Engineer: The target is cyclic pyranopterin monophosphate synthase from Clostridium perfringens.

Target sequence: MDNKLTHFDNKGNAVMVDVSNKNETERIAIATGTVKASSETIELIKSGQIGKGDVLGVARVAGIMAMKNTSNLIPMCHPVMITGSSIDFEIDSEKNEIRITATSKVVHKTGVEMEALTGVSIAALTIYDMCKAVDKRMVIGDIHLVKKLGGKSGEFNF

Starting minibinder sequence: SKLSDLEILSKLYDVKTRKEGEEEFSDKHVEEIKKPINKLHYGNNLLYVIYKGERYYIKLYEK

The predicted pose of the binder on its target:
């Protein structure tokens, strides 16, 4: 019995114990993706020499704002109040790629994997857009869910 | 020169902030927190950055 609904205090007043929040859990989704580029493009990104500023900073801003806007972009995805989010980048000069990782977190009955995936996708597109004048052969790829925590279905690991 | 995410936003918008625990958005902290390298986050229906271990919520206004 998890809704302990009607109890009475020492004075006979009814006290409602609400247990409906037991069905809401902290849920975390982590998604990733890559942008492959030429070694010259990678060095320009690292040194901050592309166009009008910091490529990865602009990509993070764009991705975070896209996570906020996911329900307007993905029709079957309803608004969810994300409680935390981040986007991070790792440049691998040996592979000539940038790995994008997005994390979204919610206390809710539904997961937030689409928000994380959308953040990665828009960050990747933003990197492409800012660098396309010097590298039109960049490849966005490897976009997938890495890990899902919380919820009834349990943990997922890619 | 690497810009912080809040500096990037400030190029596009007028920005006010509210330190977690404060009641109102204002200009009070903006210049102090804009310059350090920071990363944009989103949570509880608000954009925010973390500075010296604390959340600073962000409100954007059209220029």
């Amino acid at each position: 019995m998890d809704n302990k609904l009607t109890h009475f205090d020492n004075k006979g007043n009814a006290v409602m114990v609400d247990v409906s929040n037991k069905n809401e859990t902290e849920r975390i989704a982590i998604a990733t993706g890559t942008v492959k580029a030429s070694s010259e493009t990678i060095e320009l990104i690292k040194s901050g020499q592309i166009g009008k500023g910091d490529v990865l900073g602009v990509a993070r801003v764009a991705g975070i704002m896209a996570m906020k806007n996911t329900s307007n972009l993905i029709p079957m995805c309803h608004p969810v109040m994300i409680t935390g989010s981040s986007i991070d980048f790792e440049i691998d000069s040996e592979k000539n790629e940038i790995r994008i990782t997005a994390t979204s977190k919610v206390v809710h009955k539904t997961g937030v994997e689409m928000e994380a995936l959308t953040g990665v996708s828009i960050a990747a597109l933003t990197i492409y857009d800012m660098c396309k004048a010097v590298d039109k052969r960049m490849v966005i790829g490897d976009i997938h869910l890495v890990k899902k925590l919380g919820g009834k279905s349990g943990e997922f690991n890619f | 020169s690497k810009l912080s995410d809040l500096e990037i936003l400030s190029k596009l918008y007028d920005v006010k902030t509210r330190k977690e625990g404060e009641e109102e958005f204002s200009d009070k902290h903006v210049e102090e927190i804009k310059k350090p390298i920071n990363k944009l986050h989103y949570g509880n229906n608000l954009l925010y950055v973390i500075y010296k271990g604390e959340r600073y919520y962000i409100k954007l206004y059209e220029k």

Analyst: All structures and binding changes discussed here are computational predictions, not experimental observations.

Engineer: The first trial is L9D. In the binder's first helix, L9 rests against the target's V61. How does aspartate fare there?

Analyst: It comes out far behind the starting design in the prediction, with no reliable placement on the target. The likely reason is that a short, charged side chain is costly to strip of water, and valine offers it no polar partner in return. The starting design remains the parent sequence, the one we build on.

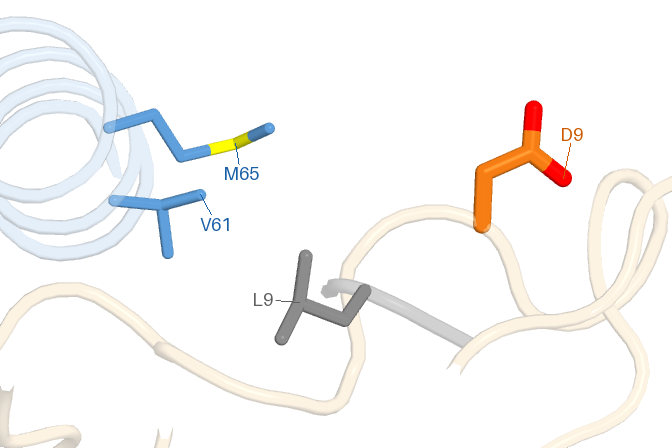
L9D laid onto the parent's pose near target V61 and M65, with the old side chain in gray, the new one in orange and target residues in blue. Dashes in these pictures mark polar contacts in a single prediction; the discussion ignores those that don't recur across predictions.

Engineer: L9M replaces that same leucine, beside target V61, with another hydrophobic residue. What happens?

Analyst: This one lands behind the parent sequence, though by less than aspartate. Its bound position is also uncertain. Hydrophobicity alone seems insufficient: branched leucine may fit better than the longer, more flexible methionine. L9 stays.

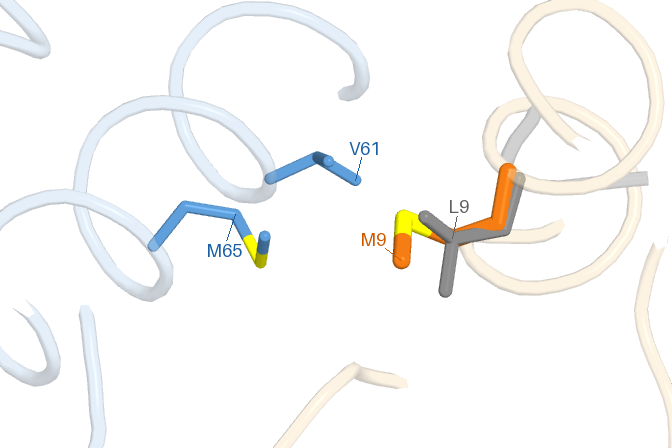
L9M with target V61 and M65.

Engineer: In the binder's second strand, H41 hydrogen-bonds to the backbone of target S85. What does H41S do?

Analyst: The prediction puts it behind, so histidine is kept. No dependable binding arrangement emerges. Serine can form hydrogen bonds too, but it may be too short to reach the target backbone from here.

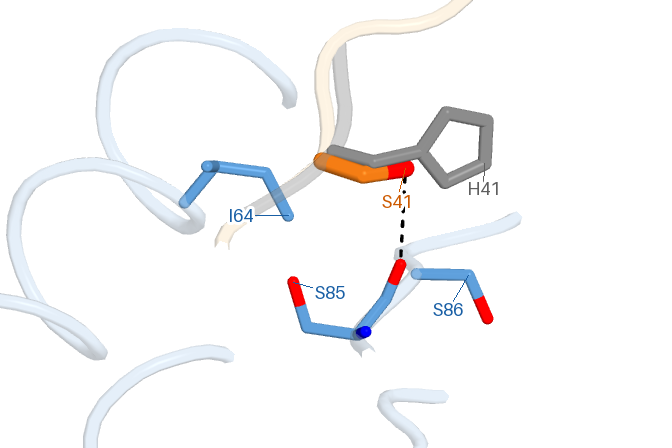
H41S with target I64, S85 and S86.

Engineer: Back in the first helix, binder D5 forms a salt bridge with target R60 and touches V61. What about D5L?

Analyst: It falls far behind and is dropped. The variant cannot be placed with confidence. Leucine might suit the target's valine, but it cannot pair with arginine's positive charge, which suggests that the salt bridge matters more than extra hydrophobic surface.

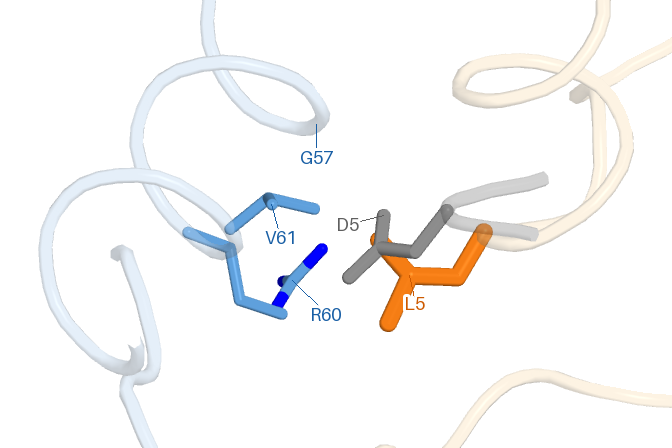
D5L with target G57, R60 and V61.

Engineer: K39N changes a binder loop lysine that lies against target R60 and forms a salt bridge with D88. Where does it come out?

Analyst: Behind the parent sequence, which keeps K39. The modelled complex is too uncertain to show new contacts. Asparagine is neutral and shorter, so it probably gives up both the charge pairing and the packing that lysine's long chain provides.

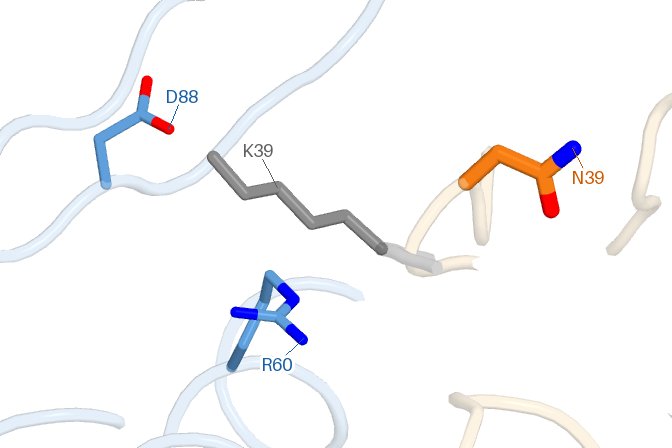
K39N with target R60 and D88.

Engineer: Near the binder's N-terminus, loop residue L3 only grazes target D54. How does L3E do?

Analyst: It comes out ahead in the prediction and joins the parent sequence. The backbone of E3 hydrogen-bonds to target D54. Both side chains are acidic, so charge attraction between them cannot be the explanation. Glutamate may suit a largely exposed position better than leucine and let the loop settle with its backbone toward the target.

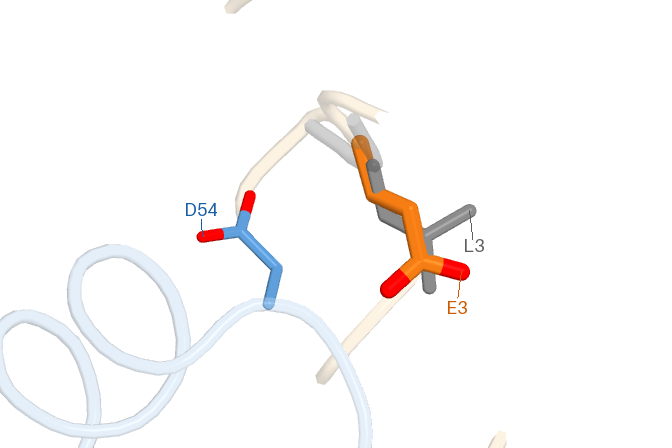
L3E with target D54.

Engineer: G43, in the binder's second strand, makes only faint contact with target I82, T83 and G84. What comes of G43S?

Analyst: The variant trails the new parent sequence, so glycine stays. Serine touches target T83 and hydrogen-bonds to its backbone, while binder N44 gains contact with target M81. However, binder Y42 loses its backbone-to-backbone hydrogen bond with target S85, and binder Y13 loses contact with target M65. A side chain here may nudge the paired strands out of alignment, gaining a local bond at the expense of the wider interface.

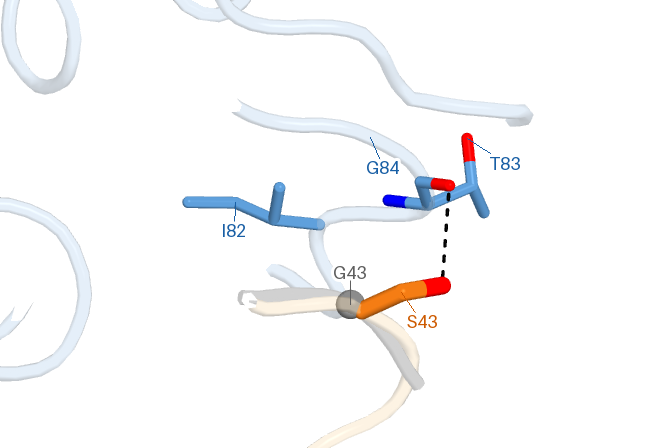
G43S with target I82, T83 and G84.

Engineer: In the binder's third strand, L47 leans on target K68. What is the result of L47Y?

Analyst: Tyrosine moves the design ahead in the prediction, so the parent sequence now carries L3E/L47Y. Y47 keeps the contact with target K68 and also reaches I64 and M65. Its broad, flat ring probably covers this hydrophobic stretch of helix more fully than leucine does.

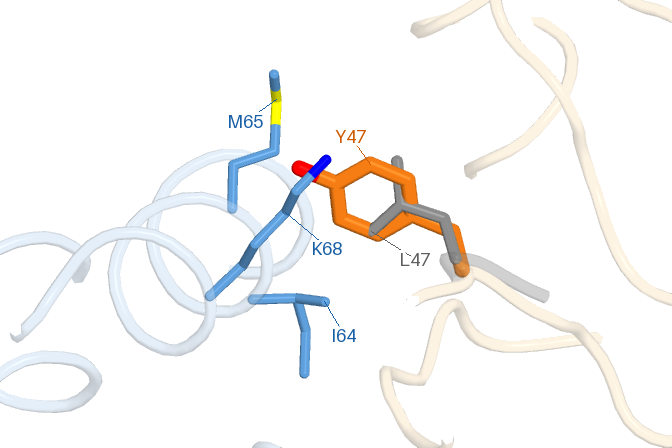
L47Y with target I64, M65 and K68.

Engineer: I37 sits in a binder loop and has no consistent contact with the target. Does I37E change anything?

Analyst: It comes out about level and is not carried forward. Glutamate makes no lasting contact either. The position probably tolerates such a different side chain because it lies outside the interface.

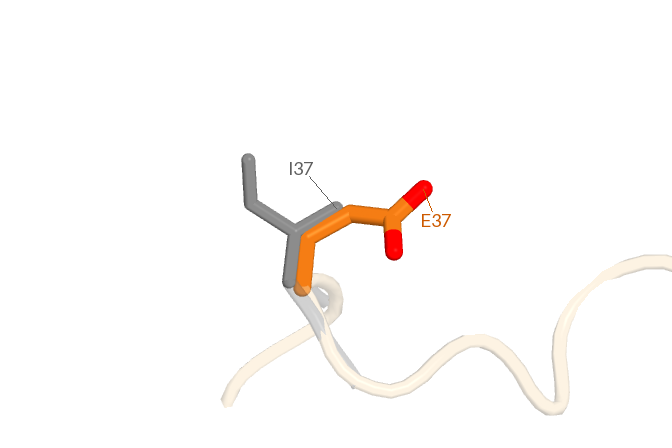
I37E, with no target residue near enough to draw.

Engineer: L9E puts glutamate in place of the binder's helix leucine that meets target V61. How does that compare?

Analyst: The prediction leaves it far behind, and L9 is retained. As with aspartate, there is no trustworthy bound arrangement, so the extra length offers no rescue. Both acids suffer larger setbacks than methionine did, which suggests that this spot is sensitive to shape and especially hostile to negative charge.

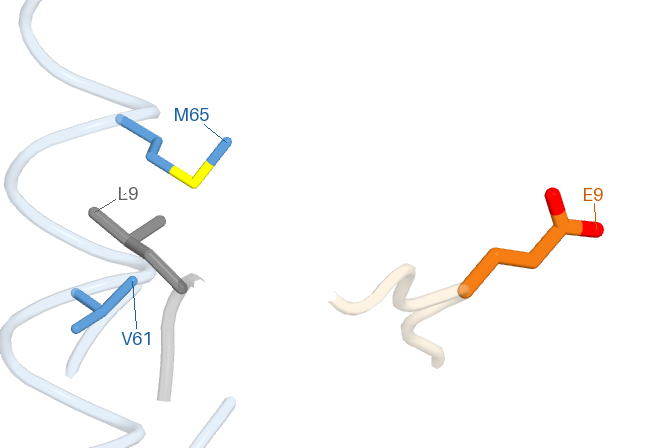
L9E laid onto the parent's pose, with target V61 and M65.

Engineer: T17, in the binder's first strand, does not regularly touch the target. What happens with T17V?

Analyst: It pulls ahead, making the parent sequence L3E/T17V/L47Y. V17 has no regular target contact either. Elsewhere, the backbone hydrogen bond from binder E3 to target D54 shows up as a gain, although it first appeared with L3E, so it seems to come and go between predictions. The contacts do not really explain this result. Valine resembles threonine in shape, suits strands and lacks the hydroxyl, so it might steady the binder's own fold.

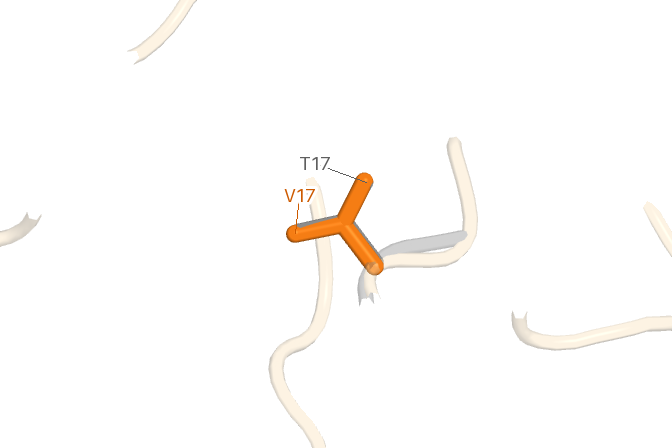
T17V, with no target residue close enough to show.

Engineer: Binder Y47 lies across target I64, M65 and K68. What does the larger ring of Y47W do?

Analyst: It sends the design far behind in the prediction, and tyrosine stays. Tryptophan touches the same target residues, and binder Y42 gains contact with target I64. But binder D5 and L40 both lose contact with target V61, and the backbone bond from binder E3 to target D54 disappears. The bulkier ring may hold its own place by levering other parts of the binder away.

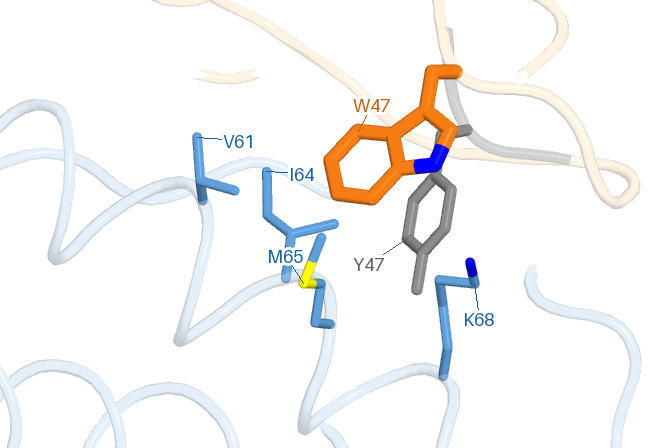
Y47W with target V61, I64, M65 and K68.

Engineer: G43A adds just a methyl group to the binder glycine that skims target I82, T83 and G84. Where does that land?

Analyst: Behind the parent sequence, so it is set aside. Alanine makes contact with target T83, and no lost contact accounts for the setback. Since serine also falls behind, the position may need glycine's small size or its freedom of backbone conformation.

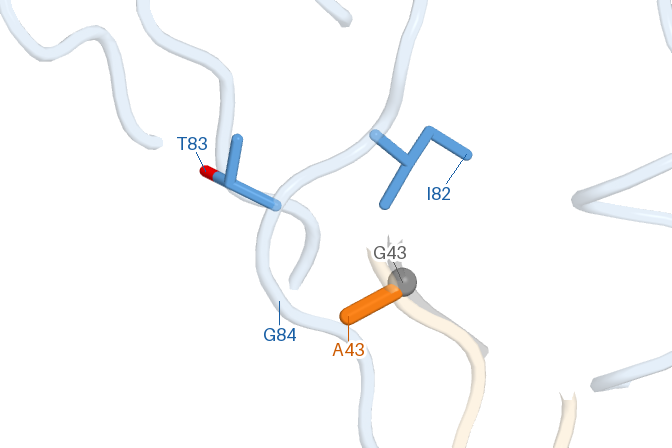
G43A with target I82, T83 and G84.

Engineer: K2, in the binder's N-terminal loop, lightly brushes target D54. What about K2R?

Analyst: The prediction is essentially a tie, and the parent sequence keeps lysine. Arginine's contact with target D54 is just as marginal. The mutation preserves the positive charge and creates no firm interaction, which probably explains why so little changes.

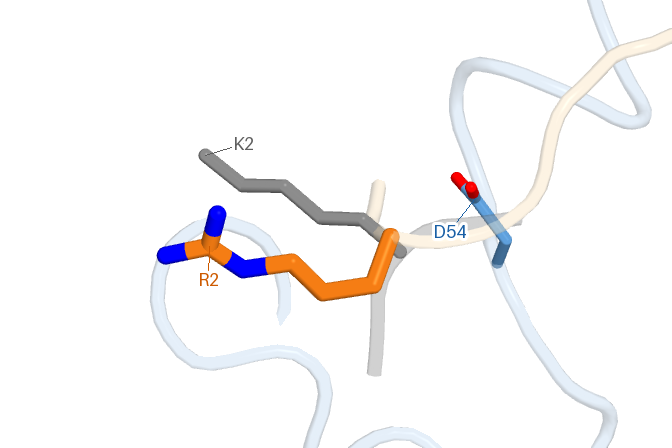
K2R with target D54.

Engineer: Binder loop residue Y13 sits against target M65. How does Y13N fare?

Analyst: It comes out far behind and is not kept. The variant has no convincing position on the target. Aromatic rings pair well with methionine's sulfur-containing side chain, and small, polar asparagine probably cannot supply the same cover.

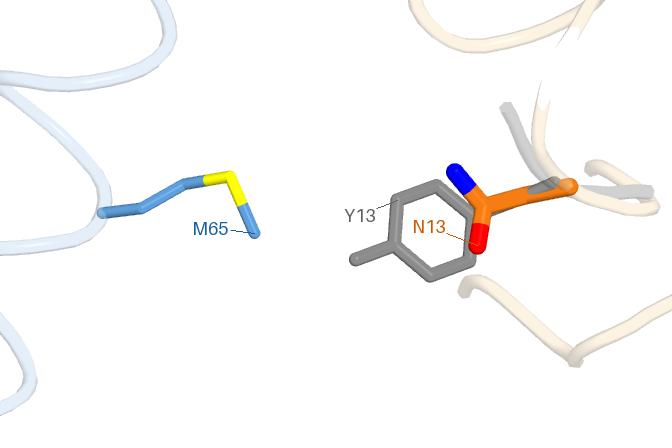
Y13N laid onto the parent's pose, with target M65.

Engineer: Y47M puts a flexible chain in place of the binder ring that spans target I64, M65 and K68. What is the outcome?

Analyst: Methionine drops far behind tyrosine in the prediction, so Y47 remains. M47 touches target I64 and M65 but loses K68. Binder S1 gains a hydrogen bond to target D54, and binder Y42 gains contact with target M67, apparently without making up the difference. Taken with leucine and tryptophan, this suggests that the site prefers a ring broad enough to span the patch without crowding it.

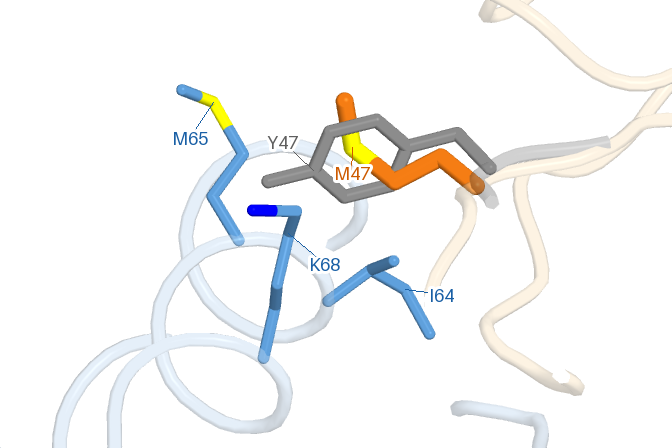
Y47M with target I64, M65 and K68.

Engineer: Which design is best overall?

Analyst: The one carrying L3E/T17V/L47Y. It comes out far ahead of the starting design in the prediction, and its interface is modelled with confidence.

Final sequence: SKESDLEILSKLYDVKVRKEGEEEFSDKHVEEIKKPINKLHYGNNLYYVIYKGERYYIKLYEK

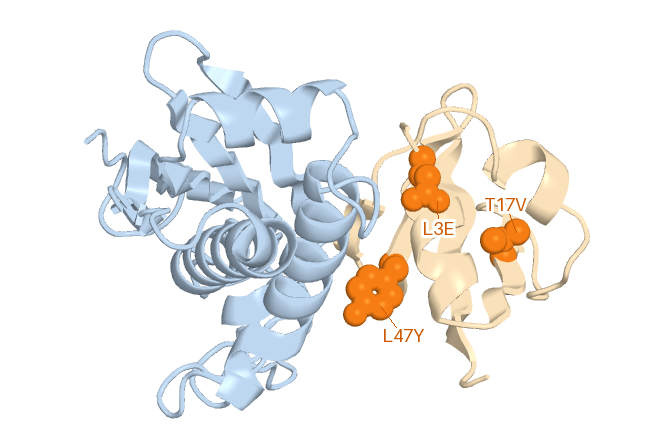
The whole final complex, with the target in pale blue, the binder in pale orange and the side chains changed by L3E/T17V/L47Y as orange spheres.

Engineer: What does this target want from a binder?

Analyst: The predictions favor well-fitted hydrophobic cover over the target's helical surface around V61, I64, M65 and K68. On the binder, that means leucine at 9 and tyrosine at 13 and 47. Binder I8, L40 and Y42 also touch this surface, though no trial tests them. Beside it, the predictions favor complementary charges, with binder D5 paired to target R60 and binder K39 to target D88.

They also favor close pairing along the target's backbone from I82 to S85. Binder Y42 and N44 bond to it through their own backbones, H41 and R55 through their side chains, and glycine is preferred at binder position 43. Away from the main contacts, glutamate at binder position 3 and valine at 17 improve predicted binding, perhaps indirectly.

The binder changes to avoid are acids or methionine at 9, losing the charge at 5 or 39, a small polar residue at 13 or 41, even a small side chain at 43, and tryptophan or methionine at 47. A new contact is worth judging by what happens to the rest of the modelled interface.